Student: What is the target, and where does the binder sit?

Tutor: It is nuclear transport factor 2 from a tunicate. An 87-residue helical minibinder lies against one of its helices and the neighbouring strands and loops. All structures and binding effects here are computed, not measured.

Student: The target sequence is: MNPQCELIATNFAQVYYSAFQGDRSKLKDLYCEASQMTFEGKSYQGTADIMKKLQELPFKKVMHSITSFDCQPILGVDGGEAVTLVIMGQLKTDDDPPHSFVQNFLLRKAGDAYVIGNEMFRMVLHHS

The starting binder is: SNFSKERLLFQATSLLNAVKEFGDPDEPERVEEIIAELESLIDRIQNDPSLTPEEIFDEIKAIQDEYPDAIEPEVLQNFKDALEQLR

Here is the predicted structure of the unmutated complex.
């Protein structure tokens, strides 16, 4: 267990999902030119490209119910400089039923804050 | 441990945001009440060091049980499941 990693991941997730659900333009501050996002198998790079994709998503209302998230410091980096986290839960948009999703972030320290270096997002398809 | 004030604060805040966006428009007084209860709890989590994770868990669960009609049942159930996963 790494309490600094836990605090970093929890604070980041709070900021990310609050902005995503409210004013998505605020997510801009979490990305940089080196950021990479894979969204449902398609690649986006840099703040402008990533923000265009996120702001074009075709829903007005969204919520997340996070059932699991785990975090680890990145091996070989001083503690607190980089953190990976995986998030799983349910995502509801507009009048659609909730669907499972998984999302992964690699956070890197930039000054006194953490920015997204890498991100992957996918709706989870189940055969049950 | 996943059973921490930080994780419980995250869950309470997530439920608050969901009720603000997806609260039942036909139950405006119930929606207003659950929002007020969650805002009060969140403030106490942030400002009262004596509040334990067990107490916070119990309060979130009590709020979820008290307001079954404030939001769609399937959505509320997802939050109940998320809360139980922390235990």

Would E21->A, in the binder's first helix, be a gain or a loss for binding?

Tutor: A predicted gain, so this design becomes the incumbent, the best so far, on which the next is built. Both residues hydrogen-bond to target K61 through the backbone, so the contacts don't explain the benefit.

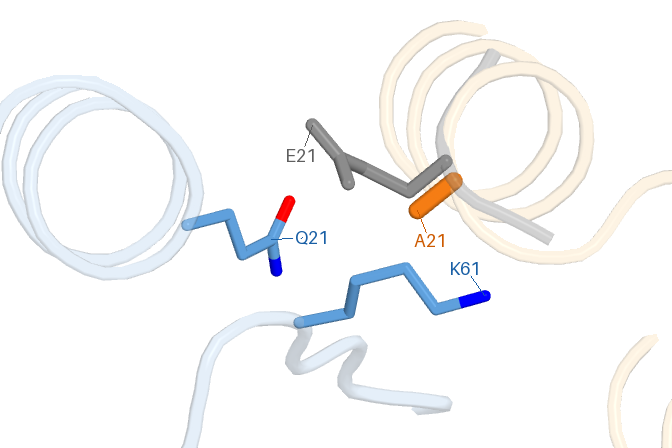
E21->A near target Q21 and K61, with the old side chain gray, the new one orange and target residues blue. Each close-up shows one of several predicted models, with close polar atoms joined by dashes; a bond that most other predictions lack is treated as absent in the text.

Student: Is binding impaired by E6->F, early in that helix?

Tutor: Yes, it's predicted to be. The binder's glutamate rests against target T10, and phenylalanine reaches L7 as well. Despite the added contact, a bulky hydrophobic ring may suit this spot poorly.

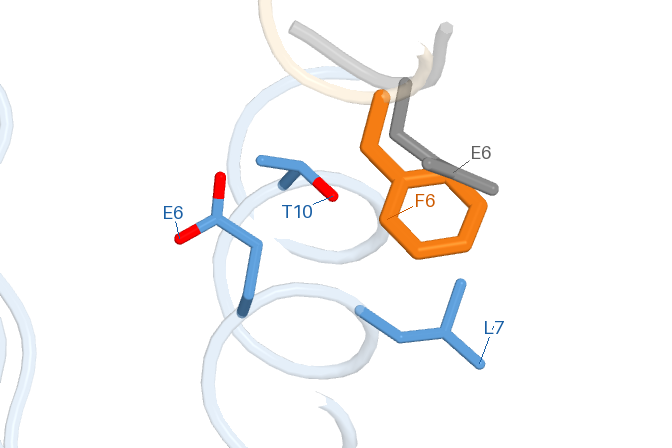
E6->F beside target E6, L7 and T10.

Student: Briefly: F79->H, in the fourth helix, and binding?

Tutor: Impairs it, by prediction. Phenylalanine lies against target M63 and S65. Histidine hydrogen-bonds to S65 but leaves M63, while binder S14 gains a bond to the backbone of target H64. These polar bonds apparently can't replace the hydrophobic packing.

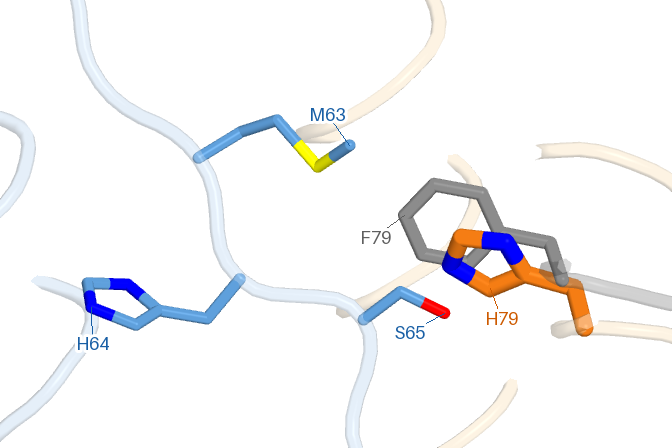
F79->H beside target M63, H64 and S65.

Student: True or false: with F22->S, in the first helix, the binder no longer binds as well as the incumbent.

Tutor: True, it's expected to bind far less well. The ring nestles among target K61, V62, M63, K92 and D94, whereas little serine reaches only M63. Binder A21, N78 and F79 lose contacts too, suggesting that the ring anchors the surrounding interface.

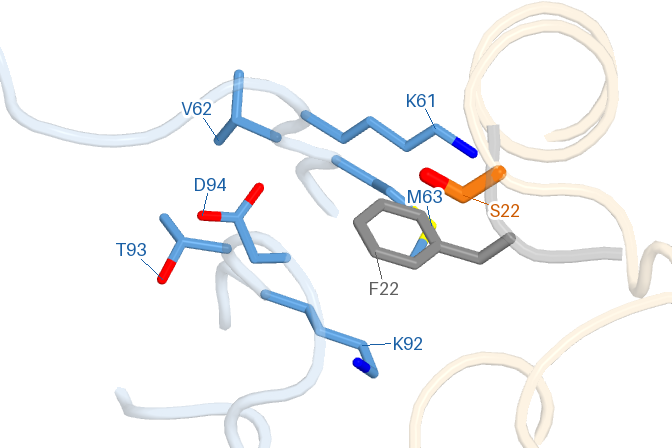
F22->S among target K61, V62, M63, K92, T93 and D94.

Student: Would F79->M be a gain or a loss?

Tutor: A large predicted loss. Methionine still meets target M63 and S65, so the contacts alone don't explain it. Since histidine costs less, a flat, rigid ring may matter more than hydrophobicity alone.

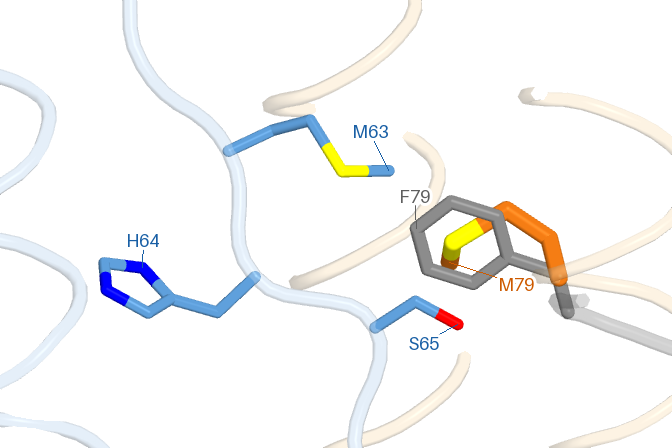
F79->M beside target M63, H64 and S65.

Student: Is binding impaired by A21->G?

Tutor: No, predicted binding is preserved. The backbone hydrogen bond to target K61 needs no side chain and survives, so the methyl group seems dispensable. The incumbent keeps alanine.

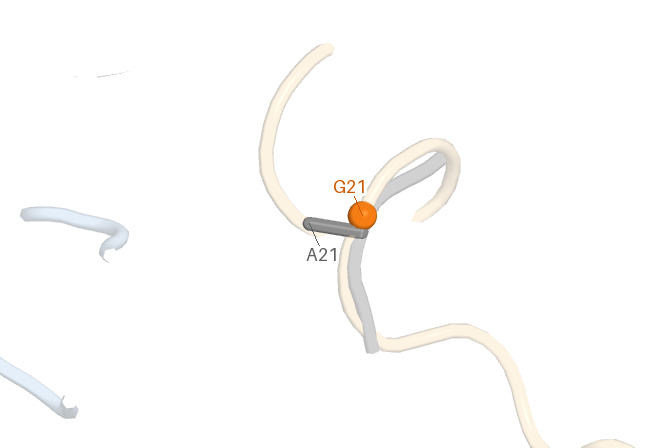
A21->G, with no target residue close enough to draw.

Student: Briefly: E6->S, plus F3->M and E72->K in loops, and binding?

Tutor: No appreciable computed effect, so none is kept. Neither residue at binder position 3 holds the target steadily. Serine still touches target T10, and binder S4 gains a hydrogen bond to target E6. Lysine replaces a salt bridge to target K92 with a like charge nearby, so gains and losses might cancel.

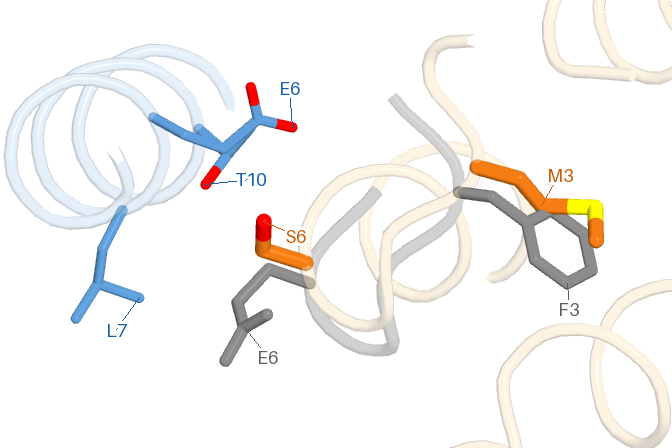
E6->S and F3->M, with target E6, L7 and T10.

Student: True or false: with E6->S, S14->L and I35->V, the design binds less well than the incumbent.

Tutor: False; it's predicted to bind far better, and all three carry forward. In the first helix, S14 only grazes target H64, while leucine packs against target I66. Binder S6 keeps the contact with target T10, and position 35, in the second helix, has no steady target contact either way. Binder S4 and N17 gain hydrogen bonds to target E6 and S18, while binder N78 loses its backbone bond to target S65. Leucine's hydrophobic packing is a plausible cause, but no design isolates it.

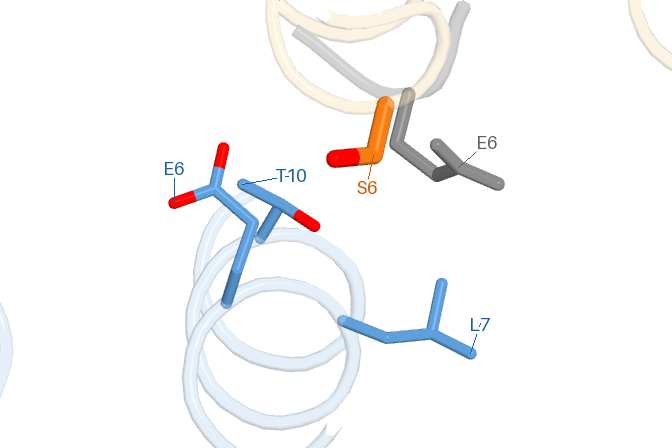
E6->S beside target E6, L7 and T10.

Student: Would E72->R be a gain or a loss?

Tutor: Neither, by prediction, so glutamate stays. Arginine gives up the salt bridge to target K92 and finds no steady partner. Binder E74 leaves target P98, while binder F79 gains target H64. The bridge appears to be worth little, as is common where water competes for charges.

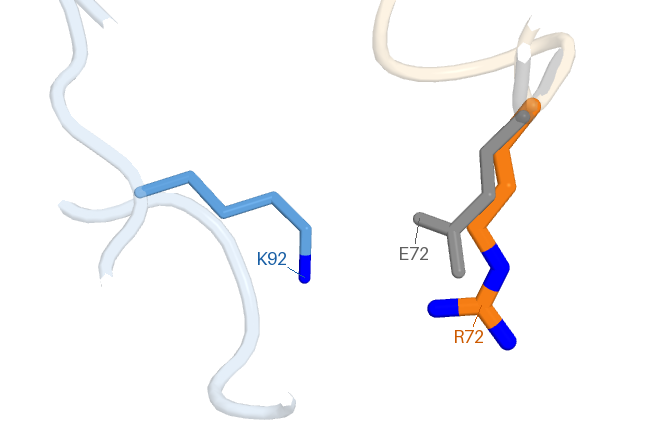
E72->R near target K92.

Student: Is binding impaired by R7->Y, in the first helix?

Tutor: Not at all; modelled binding is enhanced, making this the incumbent. Arginine forms a salt bridge with target E6 and a hydrogen bond to the F69 backbone, touching both residues. Tyrosine gives up those bonds and lies against target T10 and F69, while binder S6 stops packing against T10. An aromatic face may fit this patch better than a flexible, charged chain.

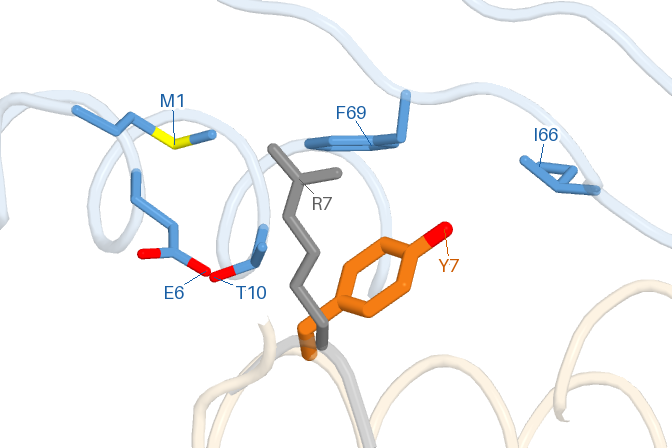
R7->Y among target M1, E6, T10, I66 and F69.

Student: Briefly: S6->F, L14->Y and E72->D, and binding?

Tutor: They impair predicted binding severely. The incumbent's residues hydrogen-bond to target T10, pack against I66 and pair with K92, respectively. The new design can't be placed reliably, so its contacts are unknown. Crowding by the two rings is only a guess.

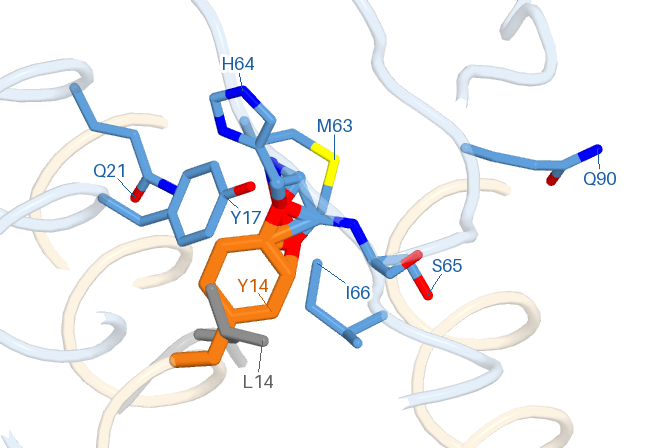
L14->Y, with target residues including Y17, H64 and I66.

Student: True or false: with A21->I, E72->I and the fourth helix's E74->Y, binding falls below the incumbent's.

Tutor: True, far below, as modelled. Binder position 21 trades its backbone bond to target K61 for packing against M63, and I72 merely brushes target K92, without a salt bridge. Binder Y74 keeps target P98 and adds Q90, which binder N78 loses. The added bulk may disturb the fit, but no single substitution can be blamed.

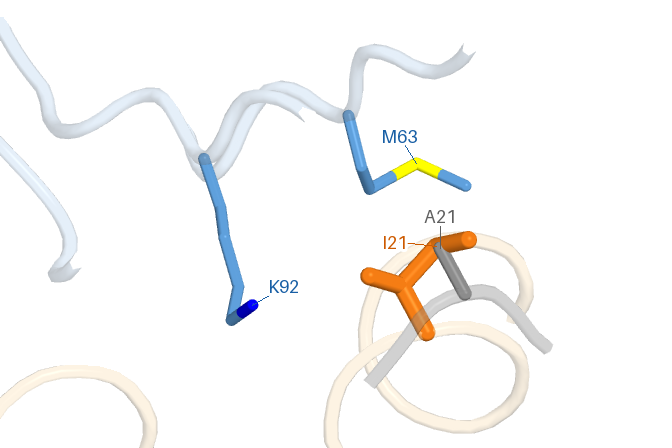
A21->I near target M63 and K92, with the old binder laid onto the new pose.

Student: Would N17->T, in the first helix, be a gain or a loss?

Tutor: Neither is predicted, and asparagine stays. Both hydrogen-bond to target Q21, so either small polar residue seems adequate, though threonine also packs against it.

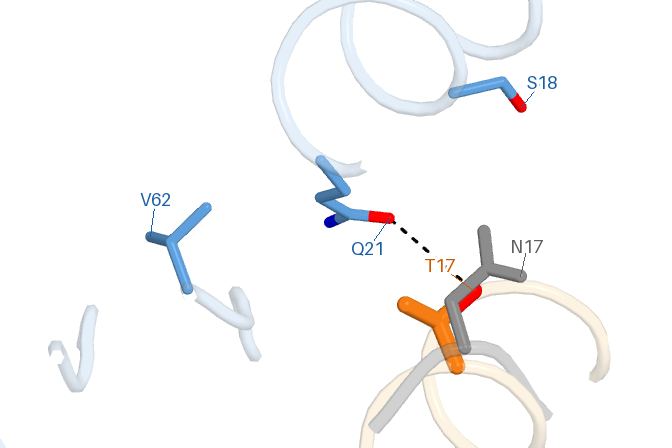
N17->T near target S18, Q21 and V62.

Student: Is binding impaired by T13->V, a turn earlier?

Tutor: No, it's expected to hold, and the incumbent stands. Valine, similar in shape to threonine, still leans on target Q14 but can't hydrogen-bond to it, suggesting that bond adds little.

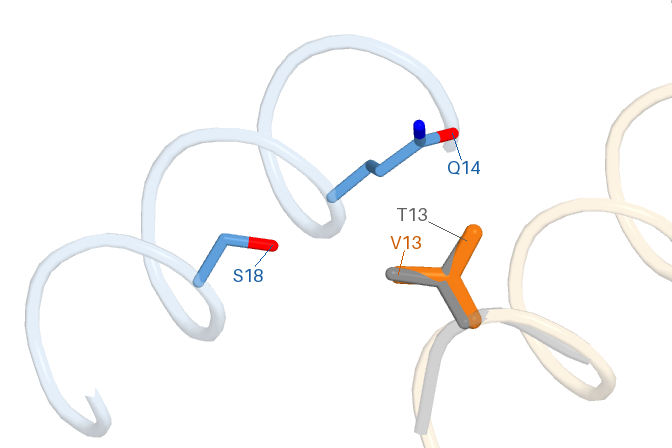
T13->V beside target Q14 and S18.

Student: Briefly: F79->V and binding?

Tutor: Impairs it greatly, by prediction. Phenylalanine covers target M63, H64 and S65, while valine hardly reaches M63 and S65. Binder E72 and A82 also lose their hold on target K92 and T67. A short, branched side chain probably can't fill the ring's space.

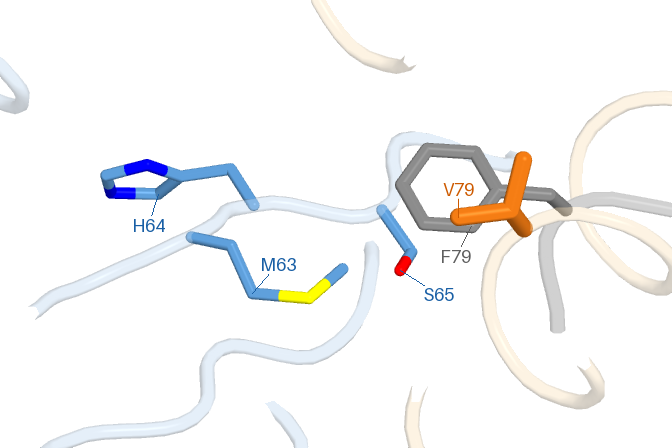
F79->V beside target M63, H64 and S65.

Student: True or false: with T13->S, F22->Y and the fourth helix's V75->T, the design binds less well.

Tutor: False; it's predicted to bind about as well, and the incumbent stays. Serine keeps the hydrogen bond to target Q14, and threonine, like valine, touches target M63. Tyrosine retains the ring's packing and adds bonds to the target backbone at K61, K92 and D94. Binder N17 gains contacts while E72, E74 and N78 lose some, so tyrosine looks tolerated, at least in this combination.

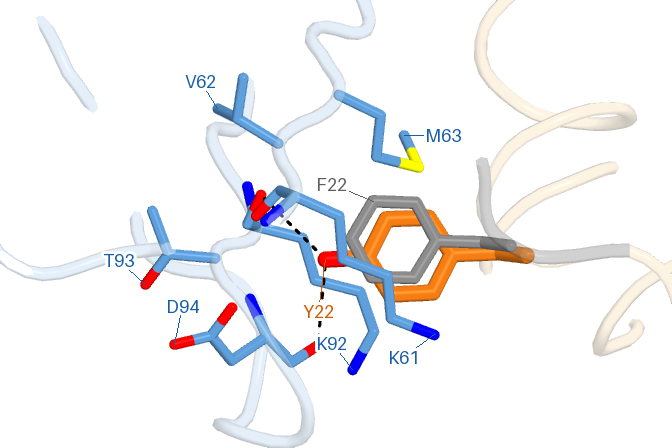
F22->Y among target K61, V62, M63, K92, T93 and D94.

Student: Would T13->A be a gain or a loss?

Tutor: Neither, as computed, so threonine remains. Alanine loses the hydrogen bond and most of the packing with target Q14, while binder N17 gains contacts with target Q21 and the V62 backbone. Position 13 seems undemanding.

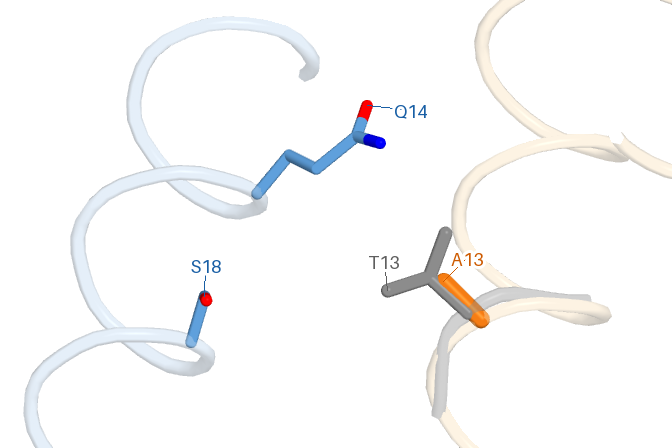
T13->A beside target Q14 and S18.

Student: Is binding impaired by S4->G in the opening loop, Q11->L in the first helix, and F79->V?

Tutor: Yes, heavily, in the prediction. None of the new residues holds the target steadily. Hydrogen bonds to target E6 and the I66 backbone vanish, along with the ring's packing. The binder shifts, its V75 moving from target M63 to T67. F79->V is very costly alone, so the other two can't be judged.

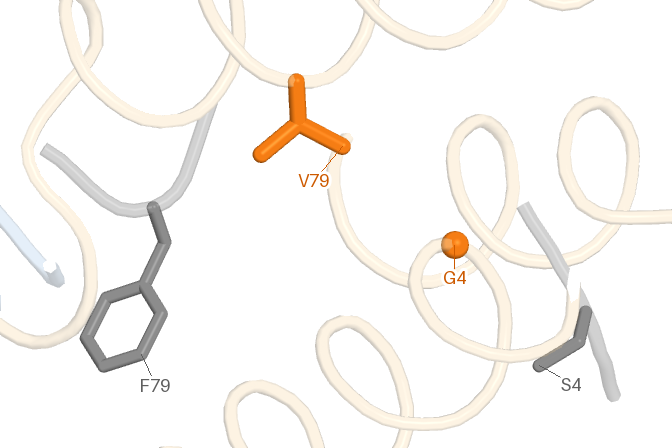
F79->V and S4->G, with the old binder laid onto the new pose and no target residue close enough to draw.

Student: Which design is best overall?

Tutor: The one carrying E6->S, R7->Y, S14->L, E21->A and I35->V. It's predicted to bind far better than the start, with a confidently modelled interface.

Its sequence is: SNFSKSYLLFQATLLLNAVKAFGDPDEPERVEEIVAELESLIDRIQNDPSLTPEEIFDEIKAIQDEYPDAIEPEVLQNFKDALEQLR

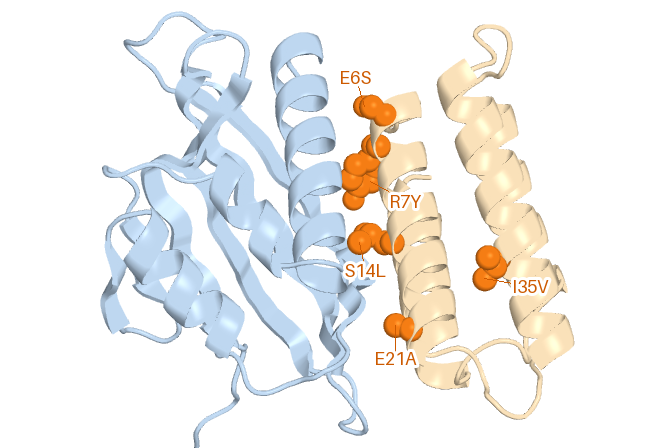
The final complex, with the target pale blue, the binder pale orange and side chains that differ from the start as orange spheres.

Student: What does this target want from a binder?

Tutor: The predictions favor aromatic rings at binder positions 22 and 79, both against target M63, and tyrosine at 7, against target T10 and F69. They favor alanine or glycine over glutamate at 21. Leucine at 14, against target I66, and serine at 6 are favored as part of a group. Binder F10 packs broadly and Q11 bonds to the target backbone, though neither is tested alone.

Binder positions 13 and 17 accept the small residues tried, and the salt bridge from 72 looks optional. The predictions argue against phenylalanine at 6, several bulky additions at once and, most clearly, removing the ring at 22 or 79.